# Reading a nanobody interface with TusA, swap by swap

The target, tRNA 2-thiouridine synthesizing protein A (TusA) from Nitrososphaerota: MNFFLKIDQSLDVKGLVCPIPVLKTKQFISKMESGQVLEISATDPASKEDIPAWANRVGHEIIEVKEEDNHLKFILRKK

The starting nanobody: QLQLVESGGGLVQPGGSLRLSCEASGFSVSTSAMYWYRQAPGKQRELVAFITSAGYAPYADSVKGRFTISRDNAKNTVYLQMNSLRPEDTAIYYCAKLSIESRILEMYWGKGTPVTVSS

This is the structural model for those sequences.
């Protein structure tokens, strides 16, 4: 089954520290439509645990969590 | 060039165990989200488990506590350890790779490996 999704929105929270990356993500995604895909860029190491934990608890789909040289990238699909 | 080959499926009795392997070529399993899906006869393909590039590994509720996904970077292989198997786990199991290119998400699928749980 071929399966195509587009990244609909990007949120840059690099340079921000706990709890701000999760709070801004929560605020941003609340304005998106169900089924839309959000890309999030962060640098605070706490985000590696915090963003997936929050997304899981609310029910947003986690598509990818990636570590790059200088930041973290998350791909979520809004419930 | 890009290839996923599943193996390890077979016939097993309820309560038994199997380990599925997905050997990848043409890319590194360490840099992509890797997925296991399954499809029972007459049903839609469903997510079983996946492991993200950063190592986050969620499971479908129906398999949580019984199945474990893991990755061996040296062998470029992803595994699905299936314990306490039940007849409802009977399905063709597919390995899949997430590709992200120019903001497009796409899944590349393996051929599948059949698993039958029956006495």
């Amino acid at each position: 089954m071929n399966f195509f999704l587009k990244i609909d929105q990007s949120l840059d929270v690099k340079g921000l520290v706990c709890p701000i990356p999760v709070l801004k993500t929560k605020q941003f995604i609340s304005k998106m439509e169900s089924g839309q895909v959000l890309e999030i860029s962060a640098t605070d190491p706490a985000s590696k645990e915090d963003i997936p934990a929050w997304a899981n608890r609310v029910g947003h789909e986690i598509i990818e969590v990636k570590e790059e040289d200088n930041h973290l990238k998350f791909i979520l699909r809004k419930k | 060039q890009l290839q996923l080959v599943e193996s390890g499926g077979g016939l097993v009795q309820p309560g038994g165990s199997l380990r599925l392997s997905c050997e990848a070529s043409g890319f590194s399993v360490s840099t992509s989200a890797m997925y296991w899906y399954r499809q029972a006869p007459g049903k839609q393909r469903e997510l079983v488990a996946f492991i993200t590039s950063a190592g986050y590994a969620p499971y479908a509720d129906s398999v949580k506590g019984r199945f474990t996904i893991s990755r061996d970077n040296a062998k470029n292989t992803v595994y699905l350890q299936m314990n306490s198997l039940r007849p409802e786990d009977t399905a063709i199991y597919y390995c899949a790779k997430l590709s992200i290119e120019s903001r497009i998400l796409e899944m590349y699928w393996g051929k599948g490996t059949p698993v039958t749980v029956s006495s």

The site centres on two strands of TusA. The nanobody's CDR3 runs along the target's N-terminal strand, meeting the hydrophobic Phe3, Phe4, Leu5 and neighbouring Ile7. CDR1 and CDR2 hydrogen-bond to the second strand, around target Ile62 to Lys66. Numbering is sequential along each chain and follows no antibody scheme.

All structures and rankings here are computed predictions, not measurements. Each candidate is compared with the incumbent, the best design up to that point.

## Ile104 to Leu and Glu106 to Tyr

Swapping Ile104 to Leu and Glu106 to Tyr in CDR3 gives a candidate that ranks far better and becomes the incumbent. Glu106 lay against target Phe4, whereas tyrosine covers target Met1, Asn2 and Phe3. Leu104 keeps the contact with target Lys6 and adds Phe3, while binder Leu105 gains a backbone hydrogen bond to target Phe4. A ring plausibly suits this largely nonpolar stretch better than a carboxylate, though this pair alone cannot assign credit.

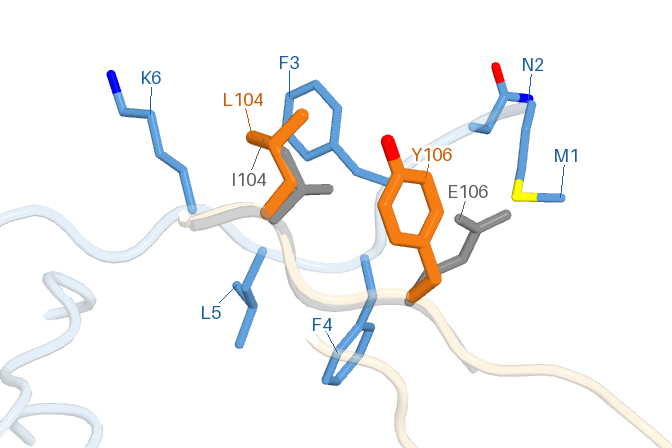
Glu106 to Tyr and Ile104 to Leu beside target Met1 through Lys6, with old side chains gray, new ones orange and target residues blue. Each close-up shows one of several predicted models, with close polar atoms joined by dashes; the text goes by what most predictions agree on, which may be fewer bonds.

## Phe50 to Thr and Met107 to Ile

With Phe50 to Thr in CDR2 and Met107 to Ile in CDR3, the design ranks better, and both swaps carry forward. Phe50 rested on target Ile62, while the smaller threonine only grazes Ile62 and Ile63. Ile107 meets target Phe4 as methionine did. These contacts do not explain the gain.

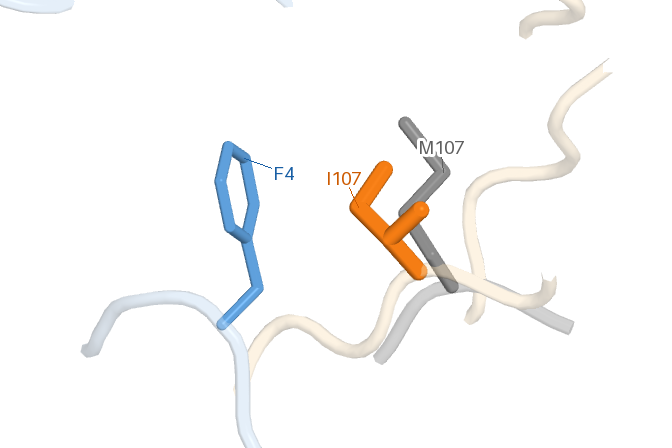
Met107 to Ile beside target Phe4.

## Tyr106 to Glu

Returning Tyr106 to Glu ranks far worse, so tyrosine stays. Its ring lay against target Asn2 and Phe3, and the glutamate candidate cannot be placed reliably on the target. This swap isolates position 106, supporting the inference that the start of the target strand prefers a broad, uncharged side chain.

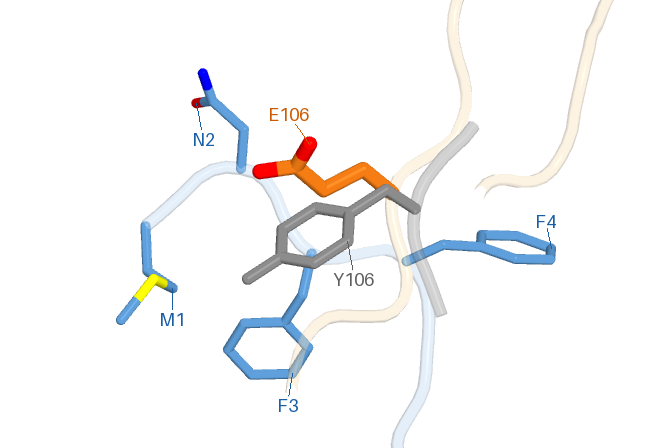
Tyr106 to Glu, laid onto the incumbent's pose, near target Met1 through Phe4.

## Leu104 to Ile

Changing Leu104 back to Ile ranks better and gives a new incumbent. Both isomers touch target Phe3 and Lys6, but binder Leu98 and Leu105 now also pack against target Phe4. Isoleucine branches at its beta carbon and favors extended backbones, which may help CDR3 lie along the strand. The earlier paired gain therefore probably came from Tyr106.

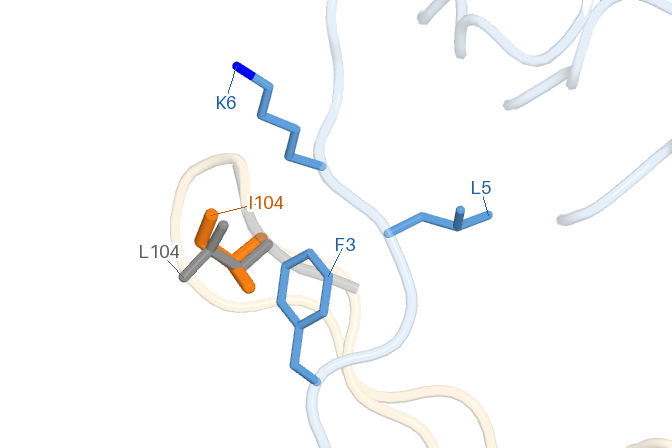
Leu104 to Ile with target Phe3, Leu5 and Lys6.

## Leu98 to Val

Shortening Leu98 to Val, near the start of CDR3, ranks far worse. Leucine spans both target strands, touching Phe4, Ile63 and Glu64, while valine reaches only Phe4. Binder Thr31 and Ala33 also lose their backbone hydrogen bonds to target Lys66 and Glu64. Leucine stays, its extra reach apparently helping to seat the binder across the site.

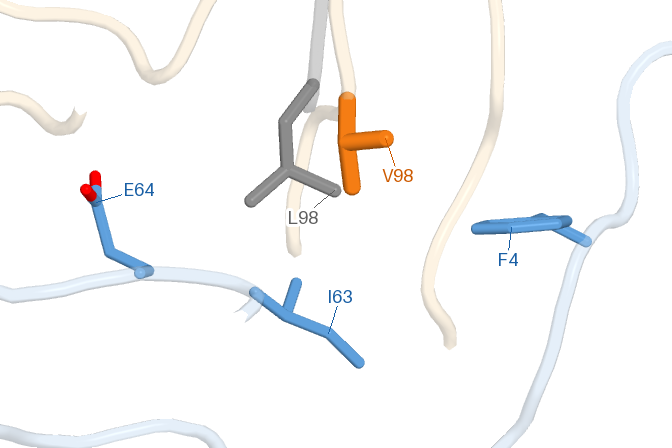
Leu98 to Val among target Phe4, Ile63 and Glu64.

## Ala54 to Tyr

The CDR2 swap Ala54 to Tyr ranks far worse and is dropped. Tyrosine keeps alanine's packing and backbone bond with target Val65, and adds packing and a hydrogen bond with Lys48 on a target helix. Elsewhere, binder Thr31, Leu98 and Ile104 let go of target Lys66, Phe4 and Phe3, respectively. Accommodating the ring may shift the binder at a cost that outweighs the local gain.

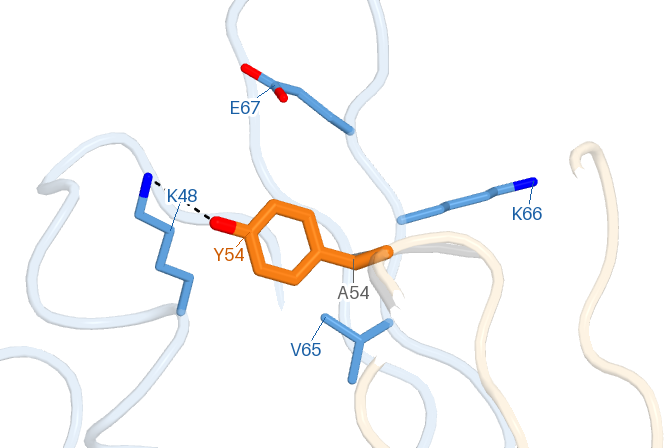
Ala54 to Tyr with target Lys48, Val65, Lys66 and Glu67.

## Thr31 to Gln and Thr52 to Tyr

Together, Thr31 to Gln in CDR1 and Thr52 to Tyr in CDR2 rank far worse. Gln31 preserves the backbone bond to target Lys66. Tyr52 extends threonine's footprint on target Glu64 and Val65 to Ile62 and Ile63, hydrogen-bonding to the Ile62 backbone. Meanwhile, binder Ala33 loses its packing against target Glu64, and binder Leu98 leaves target Phe4. Crowding by the ring is possible, but neither swap is tested alone. Both threonines stay.

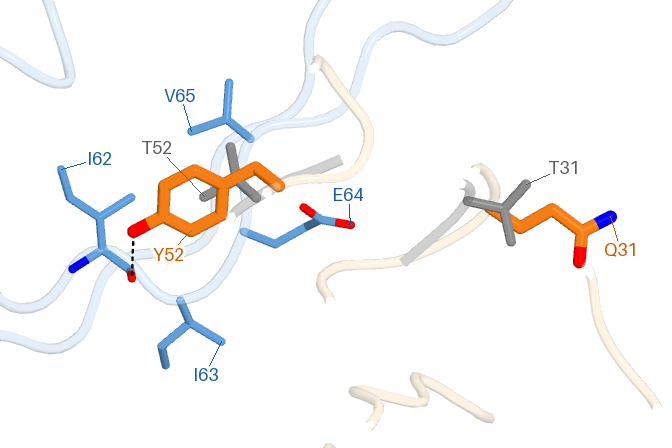
Thr52 to Tyr and Thr31 to Gln, with target Ile62 through Val65.

## Ile104 to Asp

A candidate carrying Ile104 to Asp ranks far worse and is set aside. Isoleucine lay against target Phe3 and Lys6, and no dependable pose emerges with aspartate. An acid might seem a good partner for lysine, but it offers little nonpolar surface and is a poor strand former, either of which could matter here.

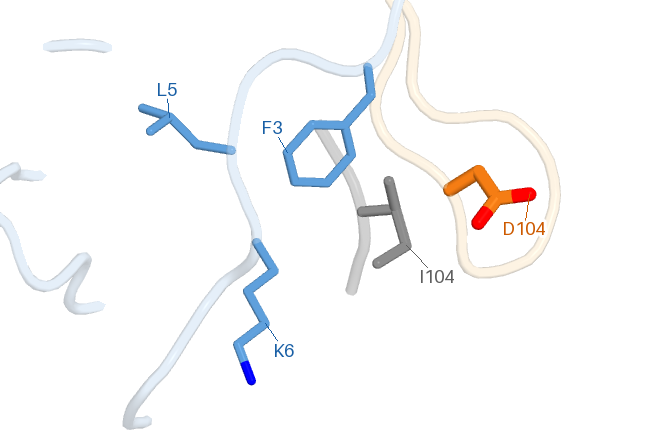
Ile104 to Asp, overlaid on the incumbent's pose, with target Phe3, Leu5 and Lys6.

## Ile100 to Asn and Tyr106 to Met

Pairing Ile100 to Asn with Tyr106 to Met in CDR3 ranks far worse, leaving the incumbent in place. Ile100 packed against target Ile75, whereas the polar asparagine only brushes Ile7, Glu39 and Ile75. Met106 keeps target Asn2 but trades Met1 and Phe3 for Phe4. Each swap gives up some hydrophobic contact, so either could contribute.

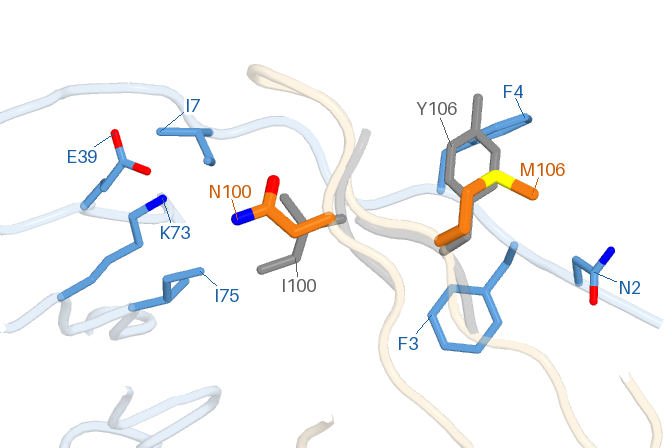
Tyr106 to Met and Ile100 to Asn, with target residues including Asn2, Phe3, Phe4 and Ile75.

## Thr50 to Gly and Thr52 to Leu

The design ranks far worse with Thr50 to Gly and Thr52 to Leu in CDR2, and neither is kept. Glycine loses threonine's faint contact with target Ile62 and Ile63, while Leu52 spreads onto those residues from Glu64 and Val65. CDR1 loses its backbone bonds to target Glu64 and Lys66. Added flexibility at 50 or bulk at 52 may unsettle that neighbouring loop.

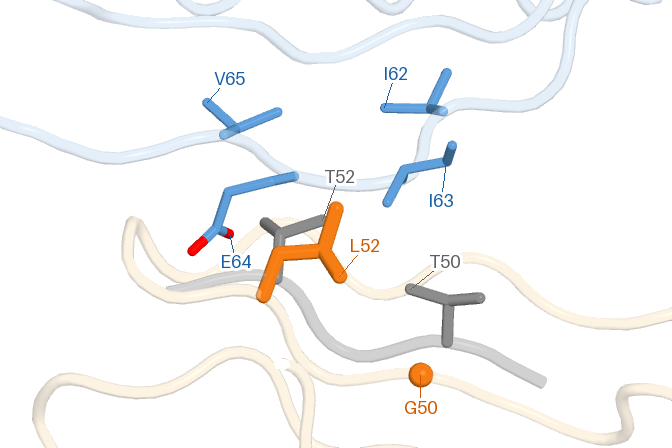
Thr52 to Leu and Thr50 to Gly beside target Ile62 through Val65.

## Ile107 to Phe

Enlarging Ile107 to Phe ranks worse, so isoleucine remains. In the incumbent it touches target Phe4 and pairs its backbone with Asn2. Phenylalanine pairs with target Phe3 instead and lies against Phe3 and Leu5, while binder Ile104 loses target Phe3. The larger side chain seems to alter how CDR3 lines up with the strand.

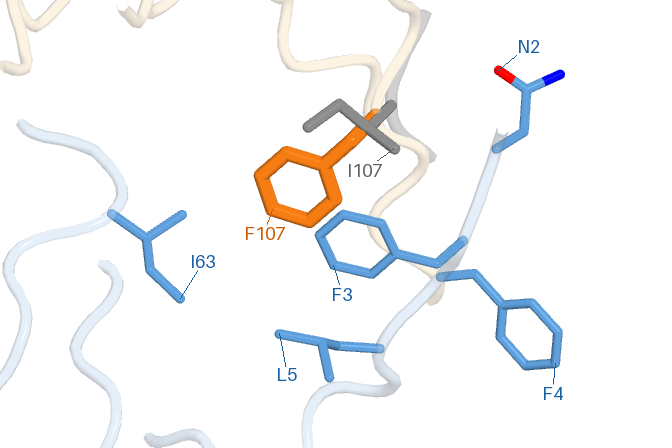
Ile107 to Phe with target Asn2 through Leu5 and Ile63.

## Leu105 to Met and Ile107 to Val

Combining Leu105 to Met and Ile107 to Val in CDR3 ranks worse, and the incumbent holds. Leu105 nestles among target Phe4, Leu5, Ile7, Ile63 and Ile75. Methionine reaches target Val37 too, but gives up both packing and backbone pairing with Phe4. Val107 moves from target Phe4 to Phe3 and loses the backbone bond to Asn2. Both swaps stay hydrophobic, so shape and strand pairing are the likelier problems.

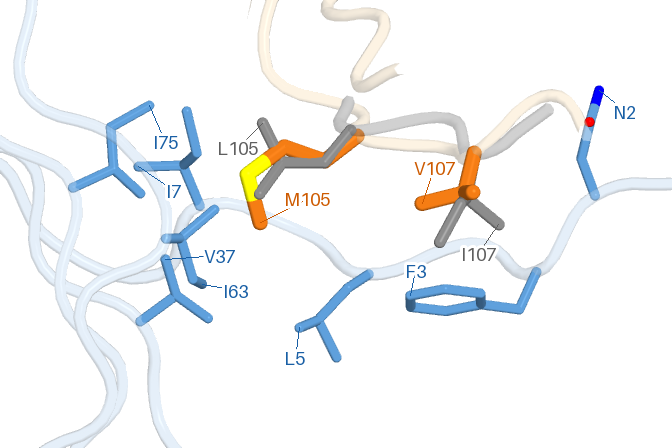
Leu105 to Met and Ile107 to Val, with target residues including Phe3, Leu5, Val37 and Ile75.

## Tyr106 to Leu

On its own, Tyr106 to Leu ranks worse and is not adopted. Leucine touches target Phe4 in place of Met1, Asn2 and Phe3, and binder Leu105 loses its backbone bond to target Phe4. The penalty is smaller than with glutamate, suggesting that nonpolar character helps but cannot replace the ring's breadth.

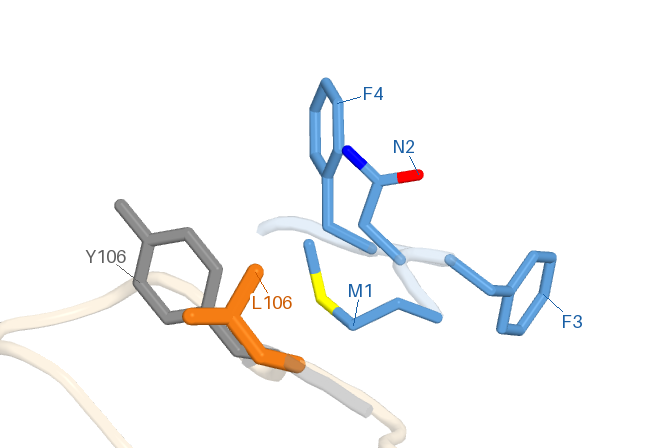
Tyr106 to Leu near target Met1 through Phe4.

## Tyr56 to Leu and Leu98 to Asp

Tyr56 to Leu in CDR2, joined by Leu98 to Asp in CDR3, ranks far worse and is discarded. Tyr56 rested on target Pro52 and Ile62, and Leu98 bridged the strands. The new pose is too uncertain to read. Aspartate would plausibly be ill suited beside target Phe4, Ile63 and the like-charged Glu64, though losing the ring may also count.

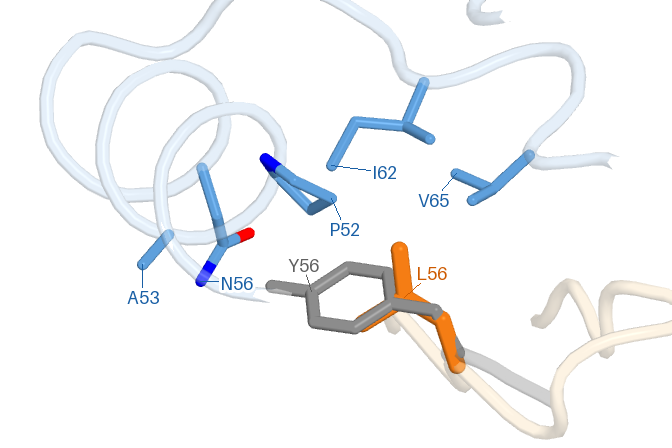
Tyr56 to Leu, laid onto the incumbent's pose, with target Pro52, Ala53, Asn56, Ile62 and Val65.

## Tyr106 to Glu and Ile107 to Met

Restoring two starting residues, Tyr106 to Glu and Ile107 to Met, ranks far worse. Tyrosine and isoleucine, which both stay, together cover target Met1 through Phe4, and without them the model finds no convincing placement. The result agrees with the lone glutamate swap and says little about methionine.

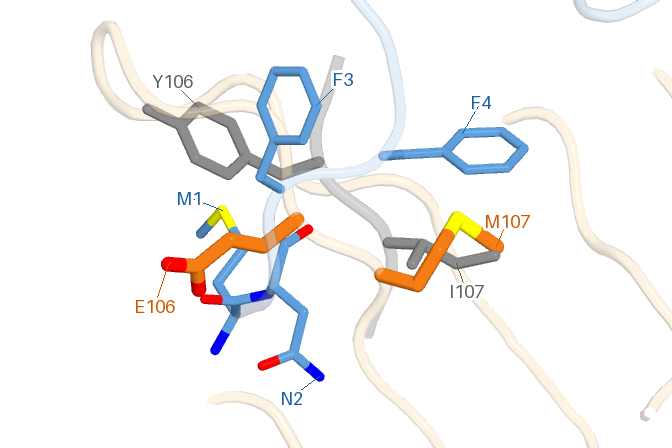
Ile107 to Met and Tyr106 to Glu, overlaid on the incumbent's pose, beside target Met1 through Phe4.

## Thr50 to Phe and Leu105 to Ile

When Thr50 to Phe in CDR2 accompanies Leu105 to Ile in CDR3, the candidate ranks far worse and is rejected. Thr50 only skimmed the target, whereas Leu105 sat in its hydrophobic cluster and paired with its backbone. No trustworthy pose shows what replaces these contacts. Isoleucine's branching may fit the cluster poorly, but Phe50 could also be responsible.

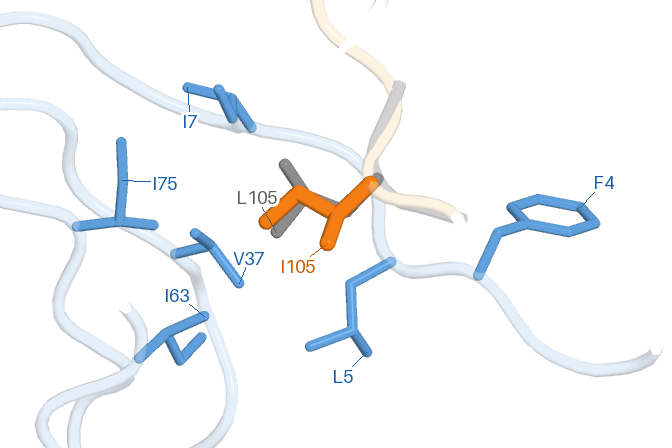
Leu105 to Ile among target Phe4, Leu5, Ile7, Val37, Ile63 and Ile75.

## Tyr56 to Asp and Arg103 to Asn

Swapping Tyr56 to Asp in CDR2 and Arg103 to Asn in CDR3 ranks far worse, so neither carries forward. Arg103 formed a salt bridge with target Glu39 and hydrogen bonds with Ser10 and the Ile7 backbone. Asparagine lacks that charge and reach, and aspartate lacks the ring that covered target Pro52 and Ile62. With the candidate's placement uncertain, both explanations remain tentative.

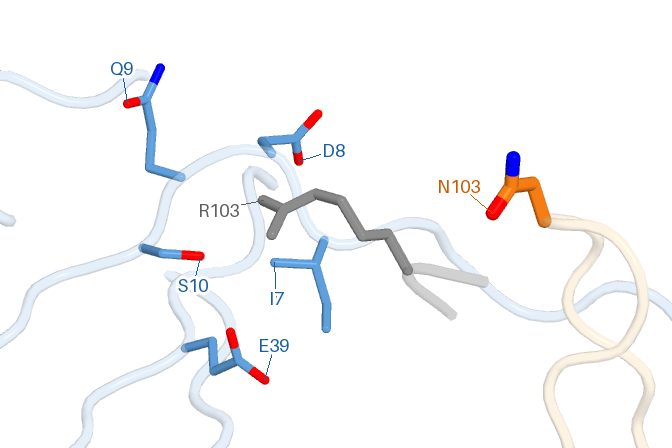
Arg103 to Asn, laid onto the incumbent's pose, with target Ile7 through Ser10 and Glu39.

## Ala33 to Thr

In CDR1, Ala33 to Thr ranks far worse, and alanine stays. Alanine packs against target Glu64 and bonds to it through its own backbone. Threonine substitutes a side-chain hydrogen bond, while binder Thr31 loses target Lys66. Although binder Thr52 gains a bond to the target Val65 backbone, the extra bulk may spoil CDR1's close approach.

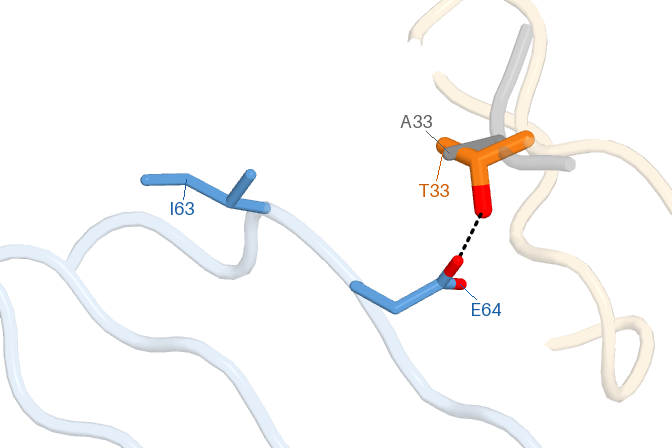
Ala33 to Thr beside target Ile63 and Glu64.

## The final design

The best design overall is the incumbent established by Leu104 to Ile. It ranks far better than the start and has a confidently predicted interface. Its net changes are Phe50 to Thr, Glu106 to Tyr and Met107 to Ile.

Its sequence: QLQLVESGGGLVQPGGSLRLSCEASGFSVSTSAMYWYRQAPGKQRELVATITSAGYAPYADSVKGRFTISRDNAKNTVYLQMNSLRPEDTAIYYCAKLSIESRILYIYWGKGTPVTVSS

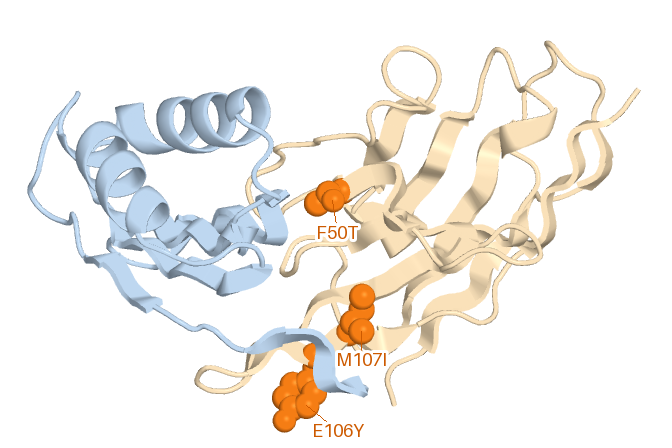
The whole final complex, with TusA pale blue, the nanobody pale orange and side chains that differ from the start as orange spheres.

## What TusA wants from a binder

The predictions favor a CDR3 that pairs its backbone with the target's N-terminal strand and covers it with well-fitted hydrophobic side chains. Single swaps support a broad aromatic at binder position 106, isoleucine at 104, isoleucine over phenylalanine at 107, and a leucine at 98 that spans both strands. Binder Leu105 in the hydrophobic cluster, Ile100 against target Ile75, Arg103 opposite target Glu39 and Tyr56 over target Pro52 also appear to carry the interface, though they are changed only in pairs.

Along the second strand, the predictions favor alanines at binder positions 33 and 54 and, less certainly, threonines at 50 and 52, compact residues that seem to let the backbones approach closely. They disfavor acids at 104 and 106, a shorter side chain at 98, and added bulk at 33 or 54, even when it brings a new hydrogen bond.